# A nanobody against a helix-and-loop site on a Cytophagales cytochrome c

This site poses the problem of recognizing a surface with few charges, where bulky nonpolar side chains alternate with glycines, prolines and exposed backbone. A binder has to fit that uneven shape while making up for the water it displaces from any polar group. The target is a Cytophagales protein annotated as cytochrome c, mono- and diheme variants, and the sequence shown may be one domain of it.

Target sequence: MKRVIQLSLVLALFISSFTFKTQDDKLKKSMDAGKGVYNGICMACHLGEGQGIPSVFPPLAKSDYLMKDTDRAIETLIKGLSGEVTVNGTKYNQVMPPTGLDDQDIADVLNYVMNSWGNKAEKMVTKAKVAEVRADLD

Starting nanobody: EVKLVESGGGLVQPGGSLRLSCAASGFIDGIILRGWYRQTPGKQRDLVADIFSDGQTYYGDSVKGRFTISRDNTKNTVYLQMNSLKPEDTAVYYCAALVLHERLRLYWGQGTQVTVSS

Modelled complex:
Amino acid sequence: MKRVIQLSLVLALFISSFTFKTQDDKLKKSMDAGKGVYNGICMACHLGEGQGIPSVFPPLAKSDYLMKDTDRAIETLIKGLSGEVTVNGTKYNQVMPPTGLDDQDIADVLNYVMNSWGNKAEKMVTKAKVAEVRADLD
Amino acid sequence: EVKLVESGGGLVQPGGSLRLSCAASGFIDGIILRGWYRQTPGKQRDLVADIFSDGQTYYGDSVKGRFTISRDNTKNTVYLQMNSLKPEDTAVYYCAALVLHERLRLYWGQGTQVTVSS
């Protein structure tokens, strides 16, 4: 009876470790693809470490605005952003054009930026979530 | 598509000057920004200078006061004037263009080597 309980506890710990590794691998693959998207577009304004340009292009690094609202981040990549925003207490009023990215690229680039430069997201952005937001905008 | 061709790199002594050129061809109507970036082995490309379609310019901290970006829209060319060069400026210099045509896309030139030997 004690050995059966001990074996069940060991198996439960092993299963939990395997689950965390698999989820971490999915996020890492998405972030790697997202880095490619970032360097192919976003880096022109937000720069290589997501720092932006003070008072012109807001930071993505340690950004309260970015991390507060994932759906808004998705909408921004789909339709662009205009008007005044406040990021980490600083006002910005530059126009961000629509990116023209597909749903997978949007998910991947958001996973990259939301988990880089001191950012840590609670949930992975999925292609399905991006598609849901896009459908609501159409 | 946009094609970017850099020229003007080379070997120069510390304190010297170089002028880089970047000619753009192809679909240039959608260019919203042009810039210069540099890269040393094992590191990401760093901003050197950007010029936006409205003429505003921005510089990396390490090059402010020494480097100047400019453009000639009649030749679709941007320039980087590099003065007071230091060994730390040694890198491959890339020109870039951010273009909006159905989607945003960042185009790169082939790169030109700048070497500042002490």

All structures and outcomes here are computed predictions of interface quality, and none has been checked by experiment. Residues are numbered sequentially along each chain, without an antibody numbering scheme. Each mutant is made from, and compared with, the working design, meaning the best design up to that point.

## The CDR2 and CDR3 faces

The first mutant carries Tyr58Gly in the binder's CDR2, and the predicted effect is negative. In the starting design, the tyrosine rests against Ile53 and Val56 in a target loop. With glycine, the nanobody cannot be placed with confidence. Losing the ring probably uncovers those nonpolar side chains, and glycine may also loosen the binder's backbone.

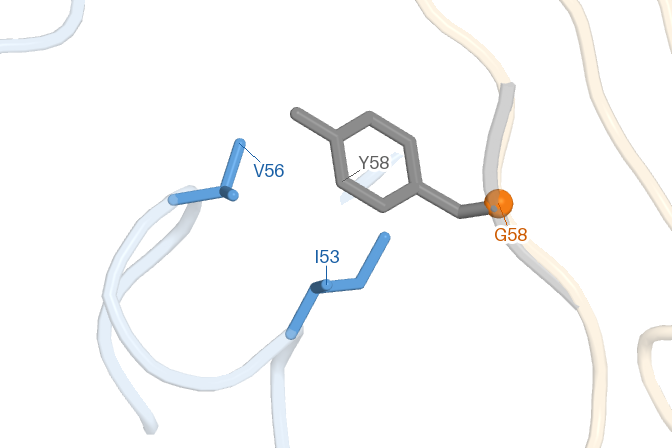
Tyr58Gly is overlaid on the earlier pose, with the old side chain in gray, the new residue in orange and target Ile53 and Val56 in blue. Throughout, dashed lines are the polar contacts of just the one model drawn; some don't hold up in repeat predictions, and the text doesn't count them.

Leu98Tyr and Leu104Asn, made together in CDR3, have a strongly negative predicted effect. Binder Leu98 starts out against target Ala44. Binder Leu104 nestles among target Ile41, Pro97 and Thr99, and its backbone hydrogen-bonds to that of Thr99. The mutant has no reliable binding geometry. Either a bulky ring at position 98 or a polar amide at position 104 could be responsible.

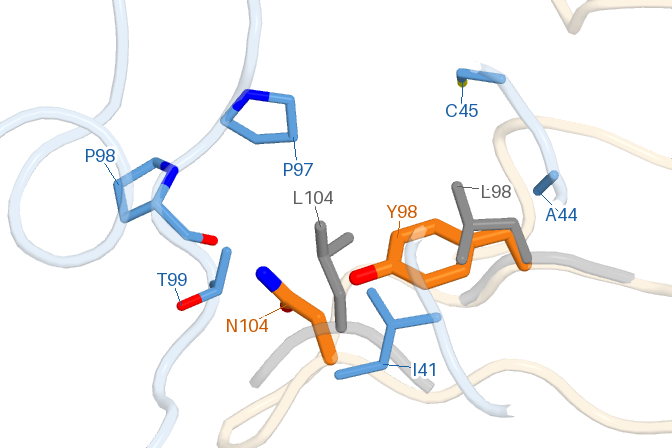
Leu98Tyr and Leu104Asn are overlaid on the earlier pose near target Ile41, Ala44, Pro97 and Thr99.

For the CDR2 pair Asp50Met and Phe52Asp, the predicted effect is strongly positive. Binder Asp50 only grazes target Ala44, whereas methionine reaches target Ile53 and Phe57. Binder Phe52 had been lying against Phe57, and the aspartate that replaces it has no lasting target contact. Elsewhere, binder Gln44 now meets target Gly48, and binder Tyr58 gains a hydrogen bond to target Gln94.

Taking a carboxylate away from a nonpolar surface at position 50 is a plausible source of the gain, although this mutant does not separate the substitutions. Both are carried into the working design.

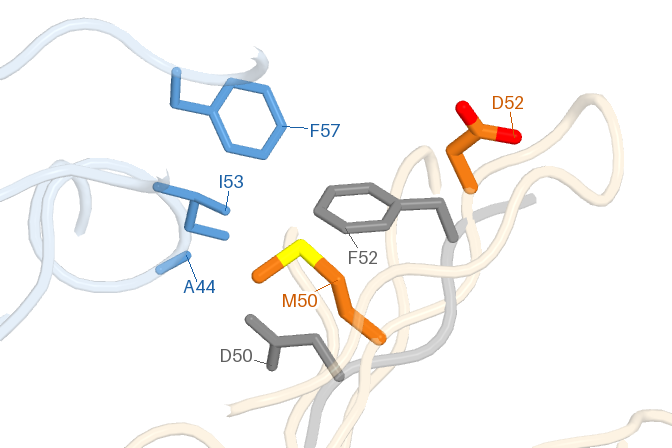
Asp50Met and Phe52Asp are shown with target Ala44, Ile53 and Phe57.

## The CDR3 loop and neighboring CDR1

Leu104Pro has a strongly negative predicted effect. The leucine's fit against target Ile41, Pro97 and Thr99 gives way to an uncertain placement of the whole binder. Proline has no backbone NH and restricts the shape of the chain, so it probably disturbs the backbone pairing with Thr99 while also offering less nonpolar surface.

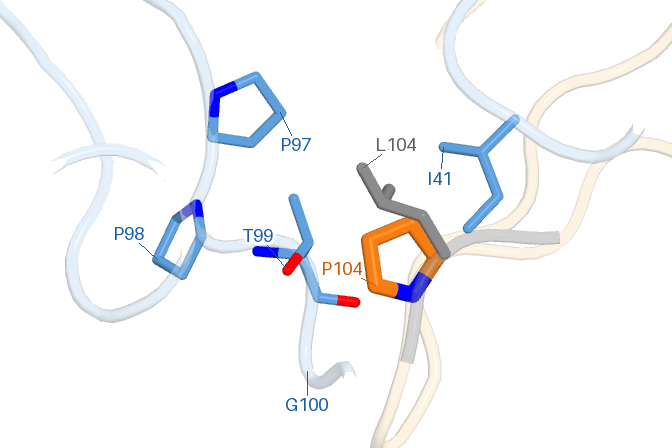
Leu104Pro is overlaid on the earlier pose beside target Ile41 and the loop from Pro97 to Gly100.

With Glu102Gly, also in CDR3, the predicted effect is neutral. Glutamate and glycine alike only skim target Gly100, which suggests that this side chain contributes little to the interface. The working design keeps Glu102.

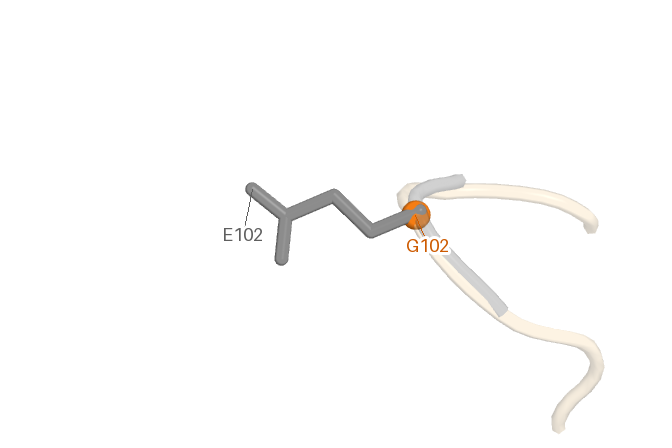
Glu102Gly is shown with no target residue near enough to draw.

Combining Leu33Trp in CDR1 with Glu102His gives a large negative predicted effect. Binder Leu33 sits at the edge of contact with target Ala44 and Cys45. Tryptophan reaches target Phe57, but binder Met50 loses its contact with target Ile53. His102 stays as marginal to target Gly100 as the glutamate was. The indole may crowd the neighboring CDR2 packing, though a contribution from the histidine cannot be excluded.

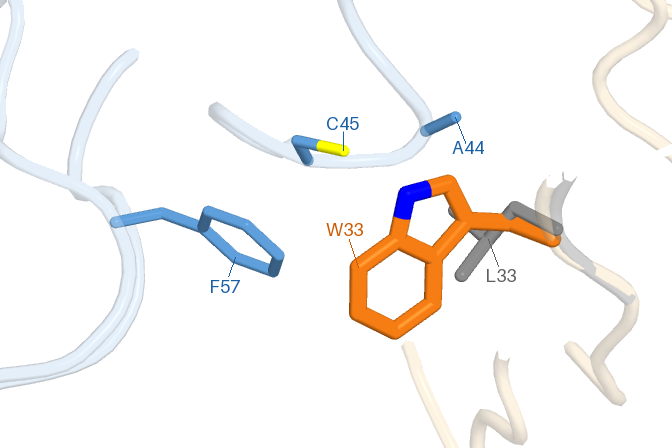
Leu33Trp is shown with target Ala44, Cys45 and Phe57.

## The target's Phe57 and Thr99 loops

The predicted effect of Met50Asp with Gln56Lys is strongly negative. Returning to aspartate trades the packing on target Ile53 and Phe57 for a glancing approach to Ala44, and binder Gln44 comes away from target Gly48. Binder position 56 has no consistent target contact as either glutamine or lysine. The contacts point toward the carboxylate at position 50 as the problem, without isolating it.

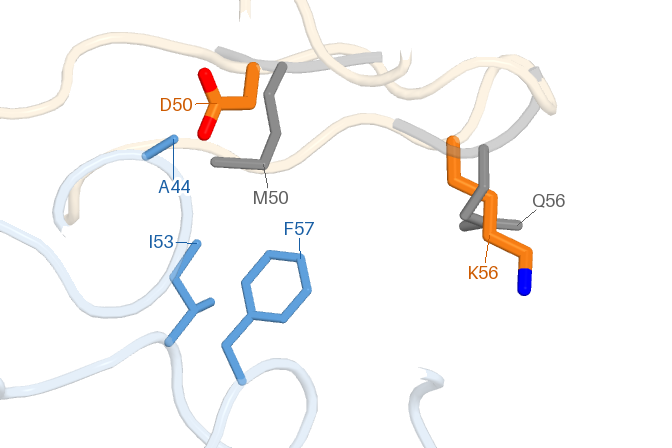
Met50Asp and Gln56Lys are shown with target Ala44, Ile53 and Phe57.

In the Leu104His mutant, the predicted effect is negative by a wide margin. No dependable pose emerges to replace the one in which leucine meets target Ile41, Pro97 and Thr99. Histidine can still make backbone hydrogen bonds, so the side chain itself seems to matter. A flat, polar ring is probably a poor substitute for a branched hydrocarbon here.

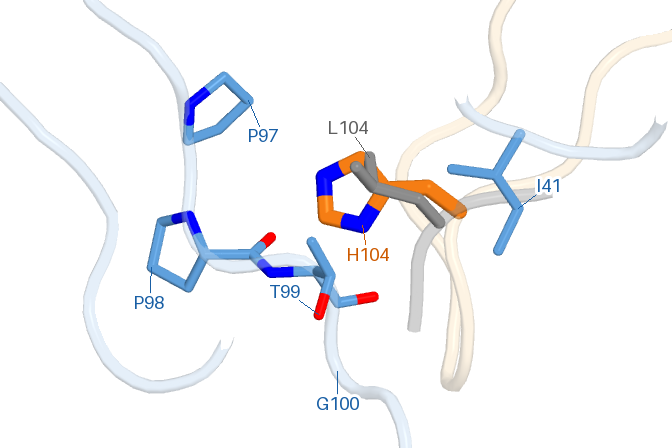
Leu104His is shown beside target Ile41, Pro97, Pro98, Thr99 and Gly100.

Met50Val is neutral in its predicted effect, and methionine stays in the working design. Valine makes no persistent target contact, so the methionine's packing on target Ile53 and Phe57 appears dispensable. This changes the reading of the earlier mutants: having an uncharged, nonpolar residue in place of aspartate may matter more than reaching the target loop.

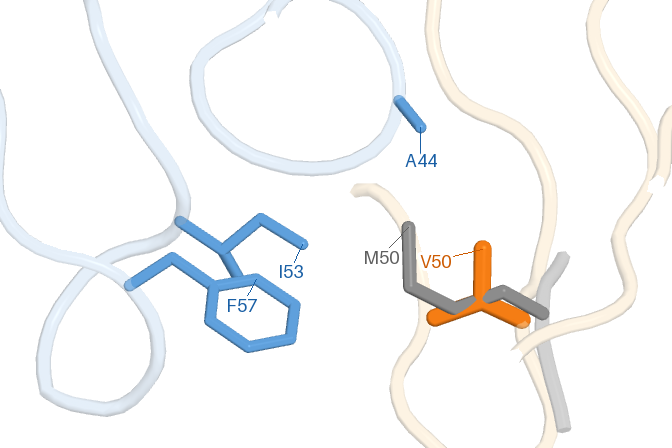
Met50Val is shown with target Ala44, Ile53 and Phe57.

## CDR3 and the target's helices

Leu106His produces a strongly negative predicted effect. Binder Leu106 lies over Gly40 and Ala44 on a target helix and shares a backbone hydrogen bond with Gly40. With histidine, the binder's position becomes uncertain. These small target residues leave a shallow surface that leucine probably covers better than a polar ring can.

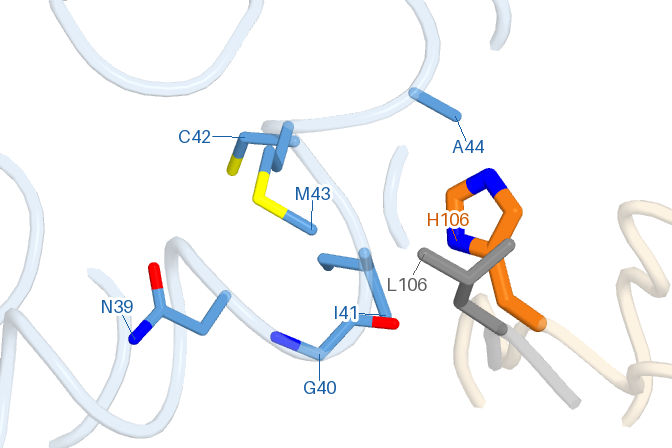
Leu106His is shown against the target segment from Asn39 to Ala44.

For Glu102Thr, the predicted effect is essentially nil, and the substitution is not kept. Threonine, like glutamate, makes only a faint approach to target Gly100. Together with the glycine mutant, this suggests that neither the charge nor the length of this side chain is important.

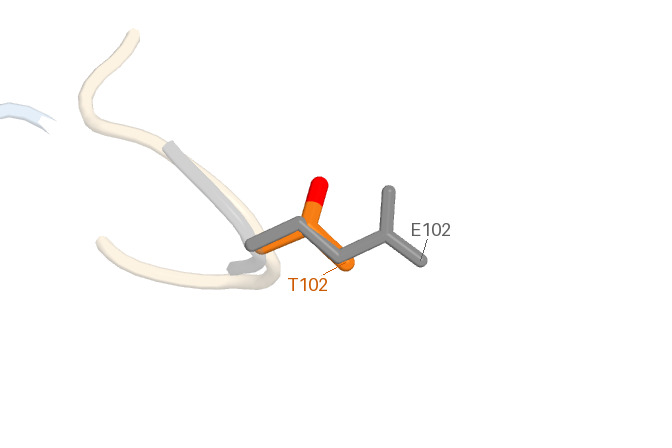
Glu102Thr is shown with no target residue within drawing range.

When Arg105Tyr and Leu106Asp are made together in the binder, the predicted effect is strongly negative. Position 105 stays peripheral, with arginine brushing target Gly40 and tyrosine brushing Gly40 and Ile41. Asp106 keeps the backbone bond to Gly40, lies against target Gly40, Ile41 and Ala44, and adds hydrogen bonds to the backbone of target Met43 and Ala44.

The framework contacts change as well. Binder Trp108 shifts from target Met43 to Ala44, binder Gln44 leaves target Gly48, and binder Leu47 parts from the target's own Leu47. The new hydrogen bonds probably fail to repay the cost of burying a charge and disturbing this packing, although the tyrosine's share is unknown.

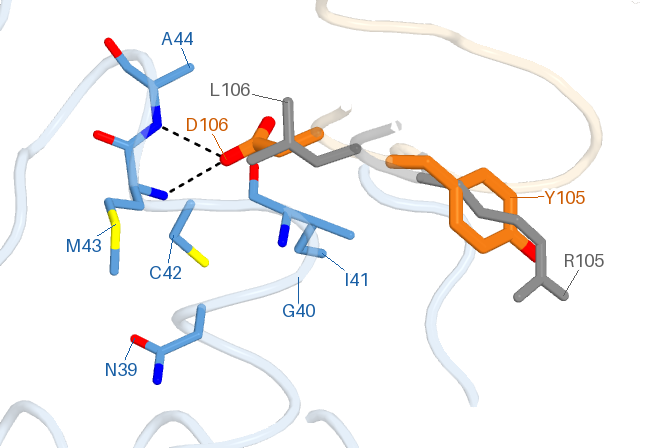
Arg105Tyr and Leu106Asp are shown along target residues Asn39 to Ala44.

Leu106Val has a negative predicted effect. Valine touches target Gly40 and Ile41, but it loses the leucine's contact with Ala44 and the backbone hydrogen bond to Gly40. Nonpolar character alone thus seems insufficient. A shorter side chain that branches next to the backbone may seat CDR3 differently against the helix.

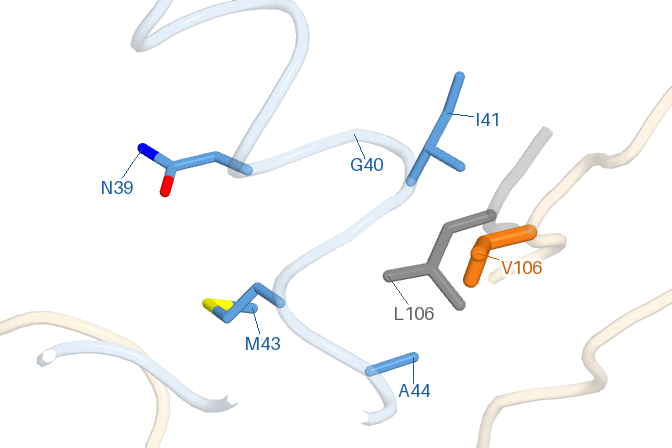
Leu106Val is shown with target Asn39, Gly40, Ile41, Met43 and Ala44.

Pairing Leu98Trp with Arg103Tyr has a large negative predicted effect. In the current working design, binder Leu98 contacts target Ile41, while binder Arg103 lies on target Gly100 and forms a salt bridge with target Asp105. The mutant cannot be positioned reliably. Tyrosine lacks the charge for that salt bridge, and tryptophan may be too large for the leucine's space, so either could explain the result.

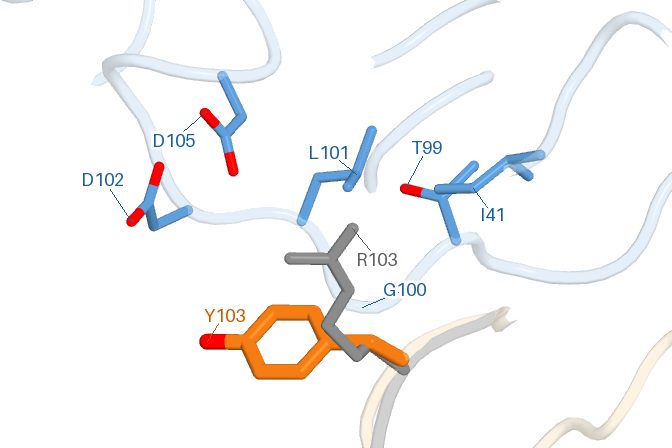
Arg103Tyr is overlaid on the earlier pose near target Ile41, Thr99, Gly100 and Asp105.

## Around target Ala44 and Phe57

Met50Asp together with Leu104Ala is strongly negative in predicted effect, and the nanobody adopts a different pose. Position 50 moves from target Ile53 and Phe57 to target Met43. Position 104 leaves target Ile41, Pro97 and Thr99, and the alanine instead meets Phe57 and makes a backbone hydrogen bond to target Gln94. Changing both CDRs at once apparently removes too much of what holds the original orientation.

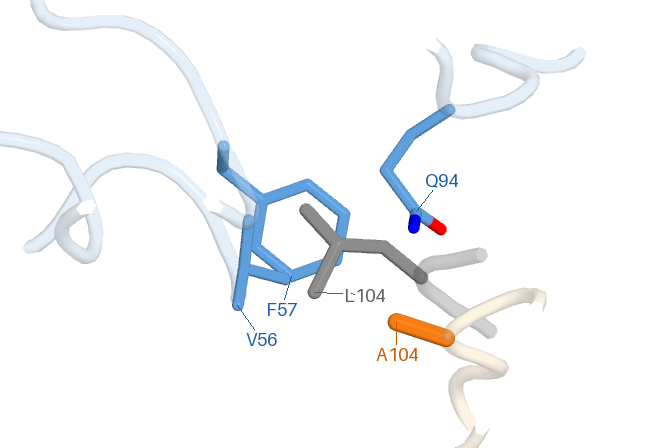
Leu104Ala is shown with the old binder overlaid on the new pose, near target Val56, Phe57 and Gln94.

For Leu33Phe, the predicted effect is negative. Where leucine hardly reaches target Ala44 and Cys45, phenylalanine presses on Ala44, and binder Met50 again loses target Ile53. That loss is unlikely to be the whole explanation, since Met50Val tolerates it. Both aromatic residues tried at position 33 coincide with this shift, which suggests that extra bulk unsettles the nearby fit.

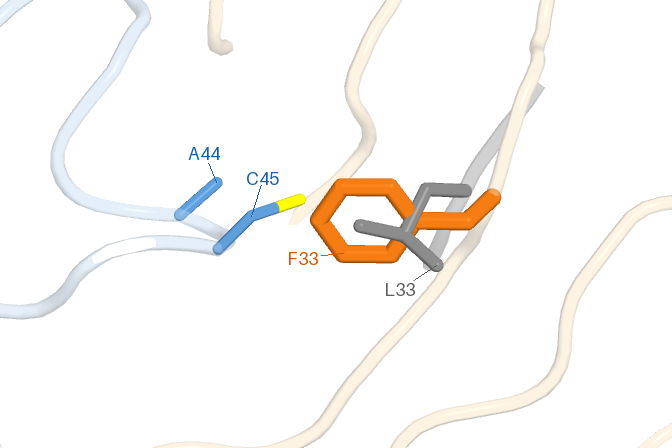
Leu33Phe is shown beside target Ala44 and Cys45.

Asp52Leu has a positive predicted effect and joins the working design. The aspartate has no stable partner on the target, whereas leucine rests against target Phe57. Binder Tyr58 loses its hydrogen bond to target Gln94, a cost that the added nonpolar contact seems to outweigh. The result also suggests that aspartate at position 52 is not essential to the earlier CDR2 gain.

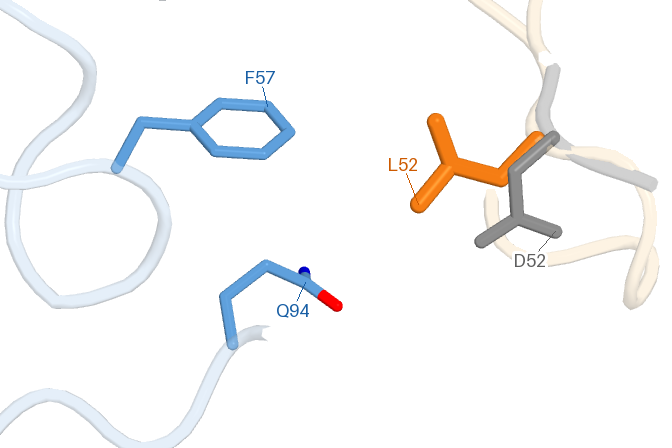
Asp52Leu is shown with target Phe57 and Gln94.

## The whole interface

The best design overall differs from the start by Asp50Met and Phe52Leu. Their combined predicted effect is strongly positive, and the interface is modelled with confidence.

Final nanobody: EVKLVESGGGLVQPGGSLRLSCAASGFIDGIILRGWYRQTPGKQRDLVAMILSDGQTYYGDSVKGRFTISRDNTKNTVYLQMNSLKPEDTAVYYCAALVLHERLRLYWGQGTQVTVSS

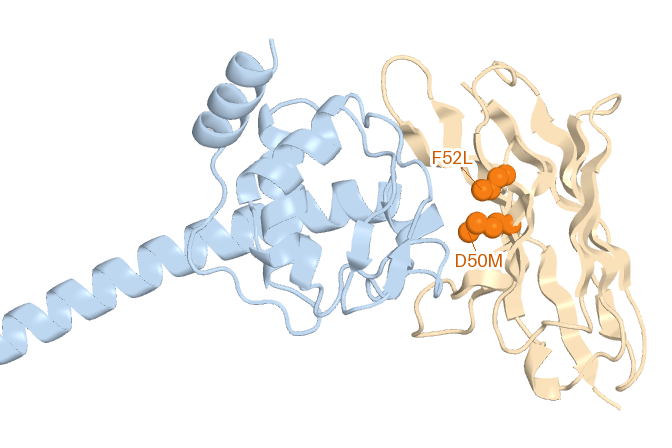
The final complex is shown with the target in pale blue, the binder in pale orange and the side chains from Asp50Met and Phe52Leu as orange spheres.

The predictions favor a CDR3 that combines nonpolar packing with backbone hydrogen bonds. Binder Leu104 fits among target Ile41, Pro97 and Thr99 and pairs with the Thr99 backbone. Binder Leu106 covers target Gly40 and Ala44 and pairs with the Gly40 backbone. Every mutant that replaces either leucine fares worse. Binder Leu98 against target Ile41 and binder Arg103 opposite target Asp105 also look worth keeping, although they are only changed in double mutants. Binder position 102 tolerates glycine or threonine.

Opposite the target loop bearing Ile53, Val56 and Phe57, the predictions favor a largely nonpolar CDR2, with methionine or valine at position 50, leucine over aspartate at 52, and tyrosine retained at 58. The framework completes the modelled interface. Binder Tyr37 hydrogen-bonds to the backbone of target Ala44, and binder Gln44, Leu47 and Trp108 rest on target Gly48, Leu47 and Met43, respectively.

The predictions disfavor polar residues or proline at binder position 104, polar or shorter residues at 106, and aromatic bulk at 33. With less certainty, they also disfavor aspartate at 50 and large rings at 98. They favor nonpolar side chains of moderate size that add to the interface while leaving the CDR3 backbone pairing and the framework packing in place.